# A nanobody interface on toxin Doc

## The target and its site

The target is toxin Doc from Actinomycetes, possibly a single domain of the full protein. The binder is a nanobody of 117 residues.

Target sequence: MHYLTLPQLLNLAERLGAAEVRDYGLLDSALARPQSSVFGQDAYPDVWQKAAALMESLARNHALVDGNKRLSWYATWVFLHLNGHPLDADFDVDEAEAFVLDVCQGALDVPKIAAQLPRFAR

Starting binder: EVQLVESGGGLVQPGGSLRLSCVGSGRVIDYATMGWYRQAPGQEPEFLARIDPLGSANYADSVKGRFTISRDLAKSTVYLQMDYLKPEDTAVYYCNARLSRGGREAWGQGTQVTVSS

Co-folded model of the target and the binder:
Amino acid sequence: MHYLTLPQLLNLAERLGAAEVRDYGLLDSALARPQSSVFGQDAYPDVWQKAAALMESLARNHALVDGNKRLSWYATWVFLHLNGHPLDADFDVDEAEAFVLDVCQGALDVPKIAAQLPRFAR
Amino acid sequence: EVQLVESGGGLVQPGGSLRLSCVGSGRVIDYATMGWYRQAPGQEPEFLARIDPLGSANYADSVKGRFTISRDLAKSTVYLQMDYLKPEDTAVYYCNARLSRGGREAWGQGTQVTVSS
């Protein structure tokens, strides 16, 4: 399992035009979440649940001044790509926007986010 | 409905530069693979450049090294920087967005570029 580092996330945010960081600790927290354990067991046991945990945290913790929505989507697919699940370059744009907005608004919990992410994979 | 608006075209001397802009809705610029094409009168449309959602760019051999595609998400804009322009670059330039796997696309109405002495 390949996890994103803070330098990688910051580089991505810069490329997305979202480099103004309000709270670096919240970025660190989002990056750590996929690796969390509960009572010695992996809290997010598969790649889709790990990606969903990352996405939810970035979308909702407001670590950036602006561009949290953008970062949540792109960082999640960079993570999935590194773990063998590349983004389909021709995914349905309207479906992706609606999904990302639902994540940002708290309409989807981690299991529901994880169930939907494969729709956008190649 | 998705709307793409090109601007920045005009008359330029050979060897000159122009920067084309394509402004689109936030969802298109944020999510879609974006591209530039051109068409001269009586010719088939020609692919020039494409930038995927993760920022990877590809170019046609005819413009590689002279044209650069980029995306500014803060401004909801895709650019085509054109350097070392030649008379053969004279055409209407179109911005394009790929909206789904099924081949759904959006096109702008085009901007004229004329390279002439």

Residues are numbered sequentially along each chain, not by an antibody scheme. All structures here are predicted, and every binding outcome is computed from them rather than measured.

The site combines a hydrophobic helical patch (Trp73, Tyr74, Val93, Ala96, Val100), bordered by Arg70 and Glu97, with an acidic stretch carrying Asp88, Asp90, Asp92 and Asp94. In the starting model, the binder's CDR1 covers the patch, CDR2 lies against the target's Tyr74, Leu87 and Phe91, and CDR3 pairs three arginines with the aspartates.

Each mutant is built on, and compared with, the best design so far, called the template. The starting binder is the first template.

## The helical patch and its borders

D30E+P53D+L99K seems, in the prediction, to hurt binding greatly. In the template, Asp30 forms a salt bridge with the target's Arg70, Pro53 rests on its Phe91, and Leu99 makes a backbone hydrogen bond with its Val93. The mutant cannot be placed reliably, so its contacts are unknown. New charges beside nonpolar residues are a plausible cost.

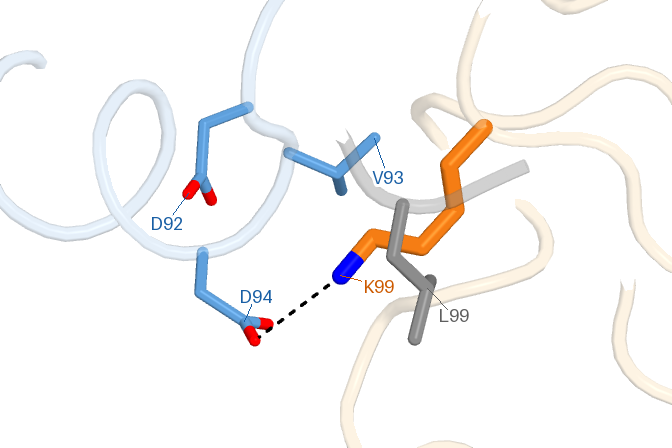
L99K near the target's Asp92, Val93 and Asp94, with the old side chain gray, the new one orange and target residues blue. Only one of the repeated predictions is pictured each time, with dashes for its possible hydrogen bonds; the text follows the consensus of the predictions, so the two can differ.

R27I+T33M+L54K is predicted to render the binder far less potent at binding the target. No dependable pose emerges. Isoleucine cannot reproduce Arg27's salt bridge to the target's Asp94, methionine lacks the hydroxyl that Thr33 offers the backbone of target Ala89, and lysine brings charge where Leu54 meets the target's Tyr74 and Leu87.

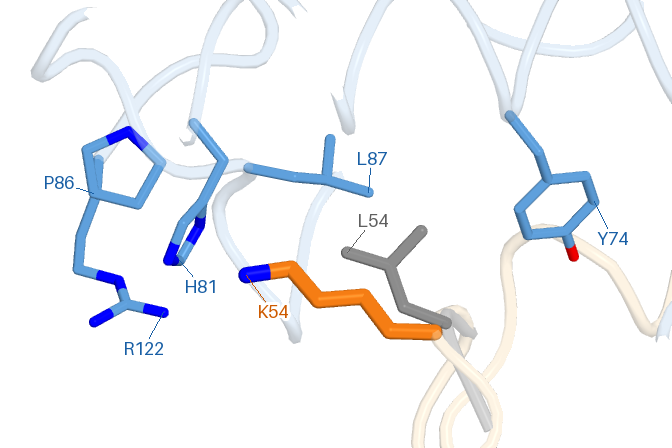
L54K, laid onto the template's pose, near the target's Tyr74, His81 and Leu87.

Y31L+G102S, compared with the template, produces tighter predicted binding. Tyr31 lies across the target's Trp73, Phe91, Val93, Ala96, Glu97 and Val100, whereas the smaller Leu31 only grazes the site. Its neighbors move in, with Val28 settling on target Trp73 and Ile29 on target Val93, although Arg27 loses its bridge to target Asp94. Position 102 has no lasting contact either way. The repacking of CDR1 may explain the gain, but neither substitution is tested alone. This mutant becomes the template.

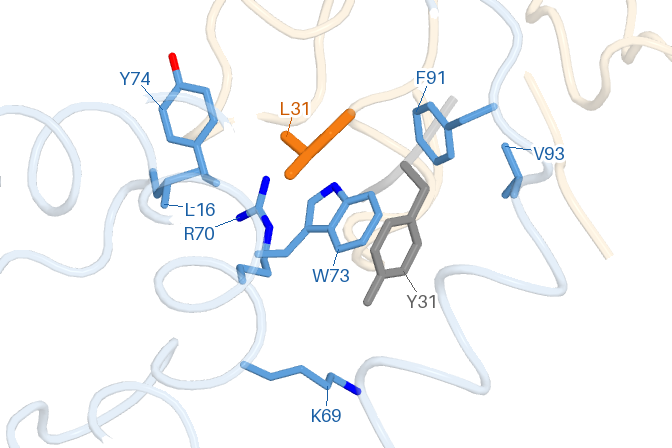
Y31L among the target's Arg70, Trp73, Tyr74 and Phe91.

V28I+I29F+L31Y seems to hurt modelled binding. Tyr31 regains the patch, but Ile28 gives up Val28's packing on the target's Trp73 and Glu97, and Phe29 loses Ile29's hold on target Val93. The pose shifts, breaking Thr33's hydrogen bond and bringing the binder's Arg27 near the like charge of target Arg70. These costs appear to outweigh the restored aromatic contact, and the template is kept.

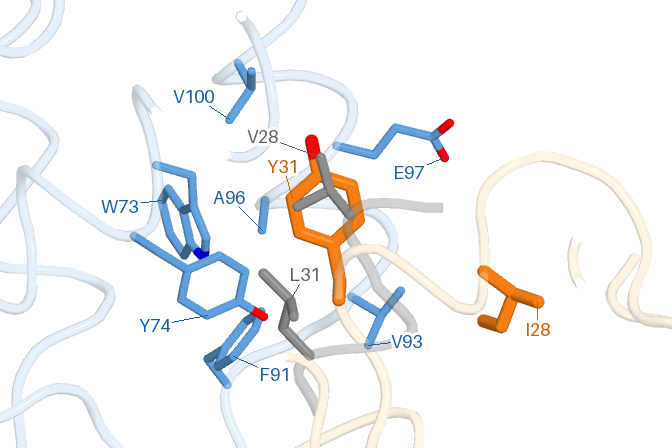
L31Y and V28I near the target's Trp73, Val93, Glu97 and Val100.

## The acidic stretch and neighboring helices

V28H+L99H+R101N is expected to leave the binder much less potent, and the complex cannot be modelled with confidence. The histidines replace nonpolar side chains that lie on the target's Trp73 and Val93. Asparagine has neither the charge nor the reach of Arg101, which bridges to target Asp88 and hydrogen-bonds to the backbone of target Arg119 and Ala121.

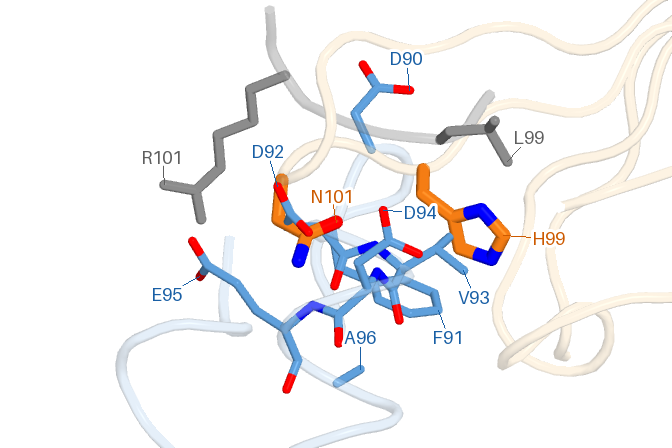
R101N and L99H, laid onto the template's pose, near the target's Asp90, Asp92 and Val93.

L31F+S102G produces looser predicted binding than the template. Phe31 covers the same target residues that tyrosine did, and Gly102, like serine, makes no stable contact. Again the pose shifts, and the binder's Val28, Ile29 and Thr33 lose contacts with the target's Trp73, Val93 and Ala89. In this setting, a ring on the patch seems to come at its neighbors' expense.

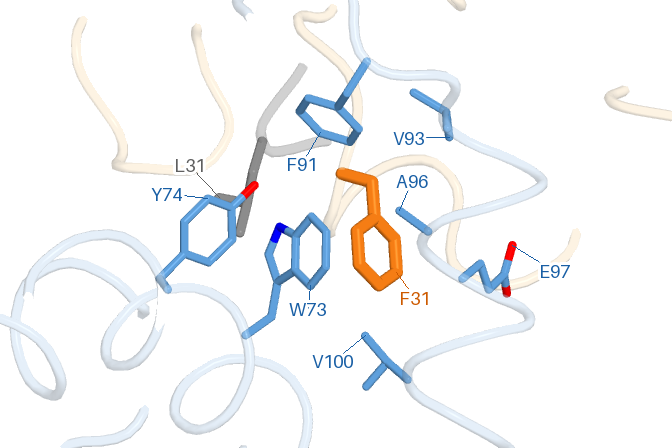
L31F against the target's Trp73, Phe91, Val93 and Val100.

I29S+R101L+R104D seems to hurt predicted binding severely, leaving no credible pose. Serine offers little of the nonpolar surface that Ile29 lays on target Val93, and leucine removes the charge of Arg101. Arg104 bridges to the target's Asp92 and Asp94, so an aspartate there probably turns attraction into repulsion.

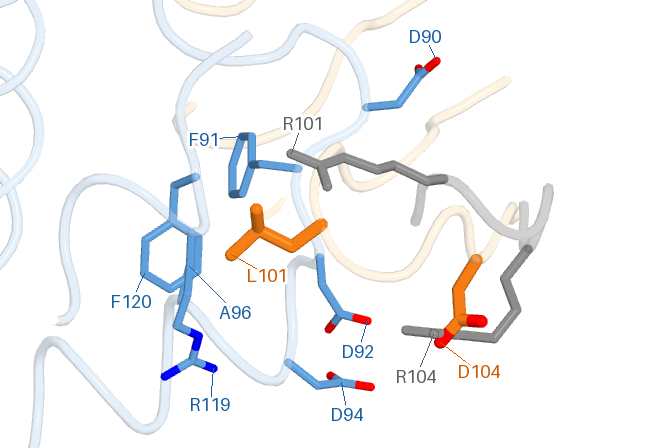
R101L and R104D, laid onto the template's pose, near the target's Asp90, Asp92 and Asp94.

L31I+L99Y may, by the computation, render the binder far less potent. Leu31 touches the target only lightly, while Leu99 both packs and hydrogen-bonds with target Val93. A branch close to the backbone at 31 or a bulky ring at 99 might fit poorly, but without a trustworthy pose the cause stays open.

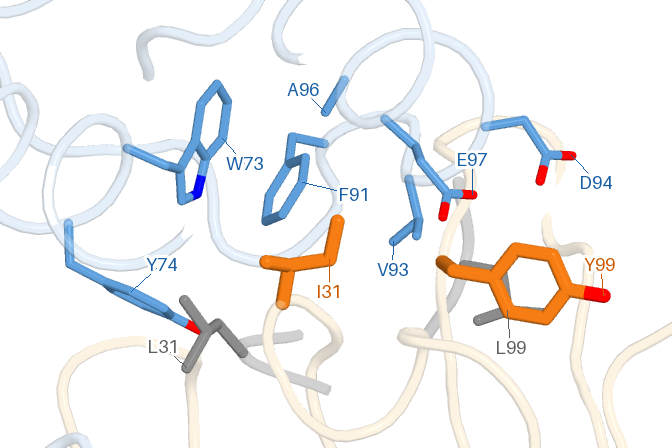
L31I and L99Y near the target's Trp73, Tyr74, Phe91 and Val93.

## CDR2 and CDR3 along the target loop

P53E+R98D produces much looser predicted binding, with no well-defined complex. Glutamate replaces a proline nestled against the target's Leu87 and Phe91, and aspartate replaces the arginine paired with target Asp90. Both add negative charge facing an already acidic loop, a likely source of repulsion.

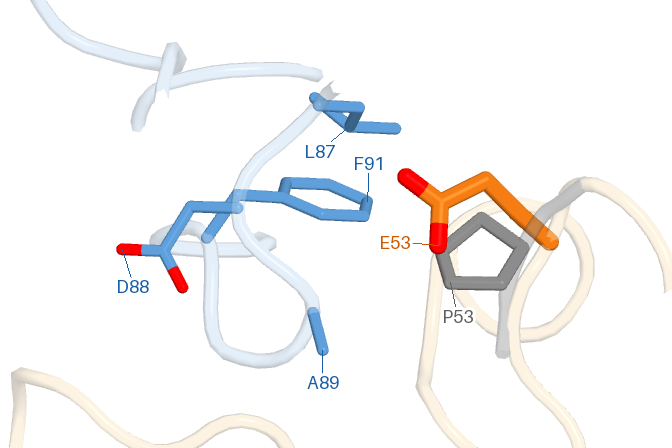
P53E, laid onto the template's pose, near the target's Leu87, Asp88, Ala89 and Phe91.

I29F+L54V+S100L seems to hurt modelled binding badly, and the binder's position is again unresolved. Phenylalanine replaces the isoleucine resting on target Val93. Valine may fall short of the target's Tyr74 and His81, which Leu54 reaches, and leucine puts nonpolar bulk where the small Ser100 adjoins target Asp92.

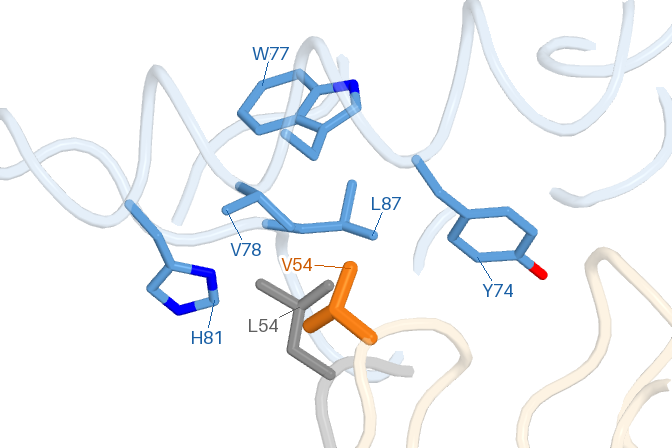
L54V near the target's Tyr74, Trp77, His81 and Leu87.

G26D+S100F+R101S is predicted to make the binder far less potent. Gly26 only brushes the target's Arg70, and no reliable pose shows whether aspartate could pair with it. Phe100 may crowd target Asp92, while Ser101 gives up the arginine's salt bridge to target Asp88.

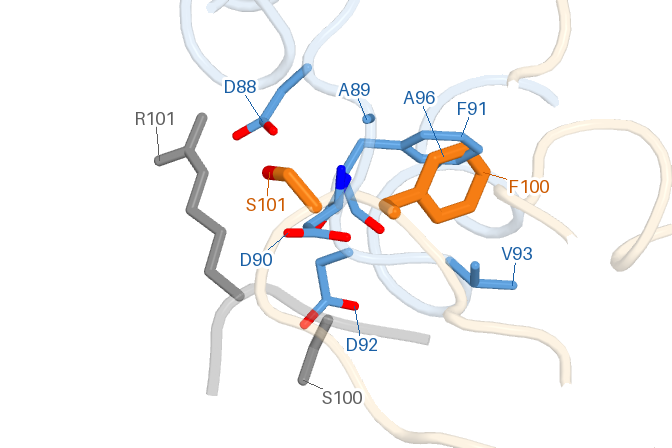
R101S and S100F, laid onto the template's pose, near the target's Asp88, Asp90 and Asp92.

## CDR1 against the helices

I29F+L31Y+T33S, compared with the template, produces tighter predicted binding. Tyr31 returns to the target's Trp73, Val93, Ala96, Glu97 and Val100. Phe29 leaves target Val93 to skim Arg70 and Tyr74, and Ser33 packs on target Ala89 in place of threonine's hydrogen bond. Although Val28 loses its packing, Arg27 recovers its bridge to target Asp94, and Asp30 gains hydrogen bonds to the target's Trp73 and Tyr74. This mutant becomes the template.

The comparison with V28I+I29F+L31Y is instructive. The shared pair of substitutions fares differently with Val28 and Ser33 than with Ile28 and Thr33, so the value of a large side chain evidently depends on the loop around it.

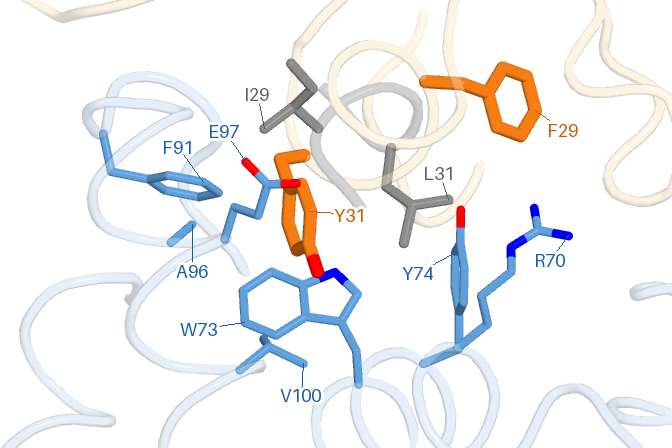
L31Y and I29F, with the old binder laid onto the new pose, near the target's Arg70, Trp73, Tyr74 and Val100.

V28I+F29I+S102G seems to hurt predicted binding greatly. Ile28 packs on the target's Val93 and Glu97, where Val28 had no steady partner, but Ile29 loses phenylalanine's light contacts, and position 102 stays clear of the target. Arg27's bridge to target Asp94 and both of Asp30's new hydrogen bonds disappear. The added packing and a replacement backbone bond to target Tyr74 apparently do not compensate.

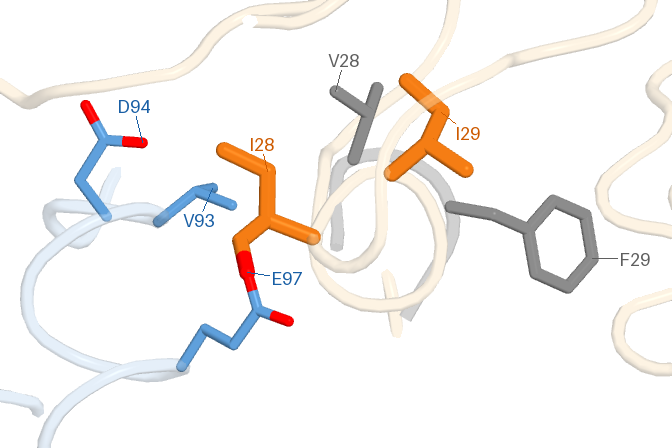
V28I and F29I, with the old binder laid onto the new pose, near the target's Val93, Asp94 and Glu97.

## The flanking contacts and Val93

F29L+L54I+R104Y is expected to render the binder much less potent. Leu29 gains a backbone hydrogen bond to target Tyr74, and Ile54 adds that residue to Leu54's contacts with target Trp77 and Leu87. Tyr104, however, loses both of the arginine's salt bridges, and the binder's framework residues Leu73 and Ala74 release target Arg15. These losses are the likelier explanation.

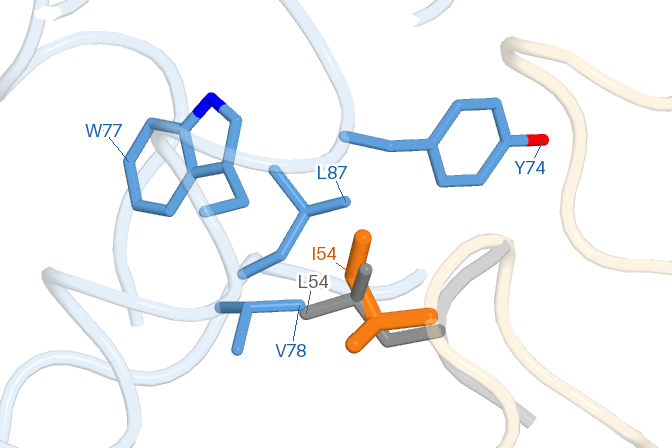
L54I among the target's Tyr74, Trp77, Val78 and Leu87.

R27A+L99E produces far looser predicted binding than the template. Ala27 still touches target Glu97 but cannot form the arginine's salt bridges to it and to Asp94. Glu99 keeps the backbone hydrogen bond with target Val93 yet loses the packing, and Arg104's bridge to target Asp92 also breaks. Both substitutions make the binder more negative opposite an acidic surface.

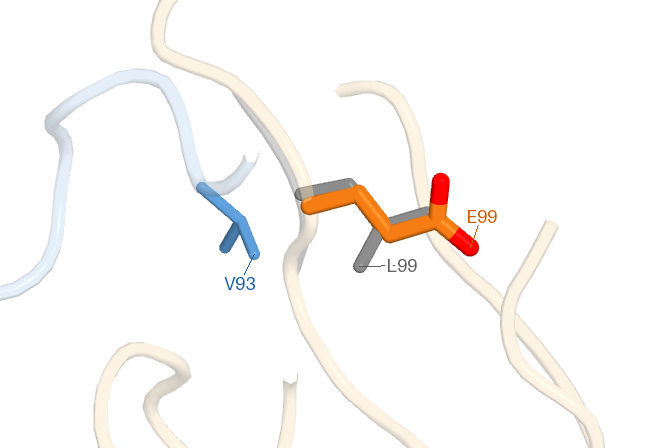
L99E beside the target's Val93.

L54T+L99N seems to hurt modelled binding severely, and no convincing pose is found. Smaller, polar side chains replace the leucines that cover the target's Trp77, Leu87 and Val93. Since formal charge is unchanged, the result suggests that nonpolar packing matters at one or both positions.

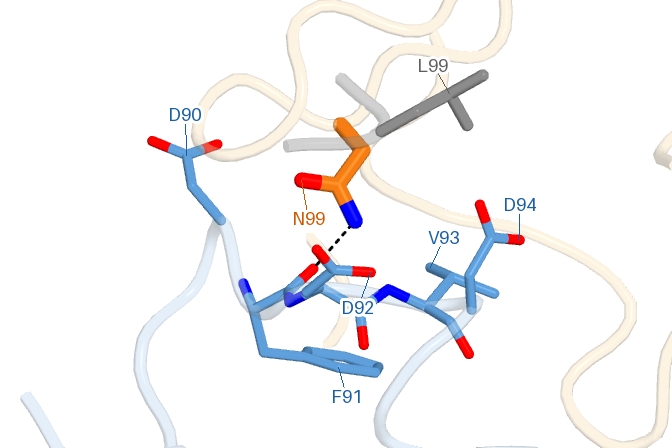
L99N near the target's Phe91, Asp92, Val93 and Asp94.

## The whole interface

The best design is the template produced by I29F+L31Y+T33S. Because Tyr31 is restored, it differs from the start only by I29F+T33S+G102S. It is predicted to bind far better than the starting binder, with a confidently modelled interface.

Final binder: EVQLVESGGGLVQPGGSLRLSCVGSGRVFDYASMGWYRQAPGQEPEFLARIDPLGSANYADSVKGRFTISRDLAKSTVYLQMDYLKPEDTAVYYCNARLSRSGREAWGQGTQVTVSS

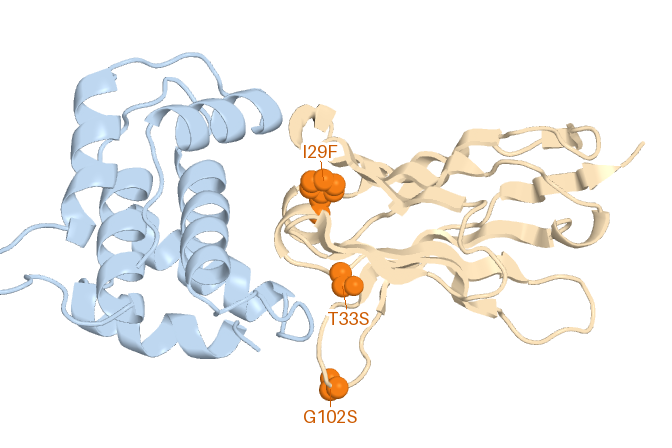
The final complex, with the target pale blue, the binder pale orange and side chains that differ from the start as orange spheres.

Every mutant combines substitutions, so preferences at single positions are inferences. Opposite the target's acidic residues, the predictions favor arginines: Arg27 for Asp94 and Glu97, Arg98 and Arg101 for Asp90, and Arg104 for Asp92 and Asp94. Between them, the binder's Ser100 fits against target Asp92, and its Leu99 packs and pairs backbones with target Val93.

On the helical patch, the predictions favor the binder's Tyr31 when accompanied by Val28, Phe29 and Ser33, with Asp30 facing target Arg70. They also favor nonpolar Pro53 and Leu54 against the target's Ala89, Leu87 and Trp77. The binder's framework Leu73 and Ala74, never varied, meet the target around Arg15.

The changes to avoid, on these predictions, are removing the arginines, adding acids opposite the aspartates, enlarging Ser100, and placing polar or charged side chains at binder positions 53, 54 and 99.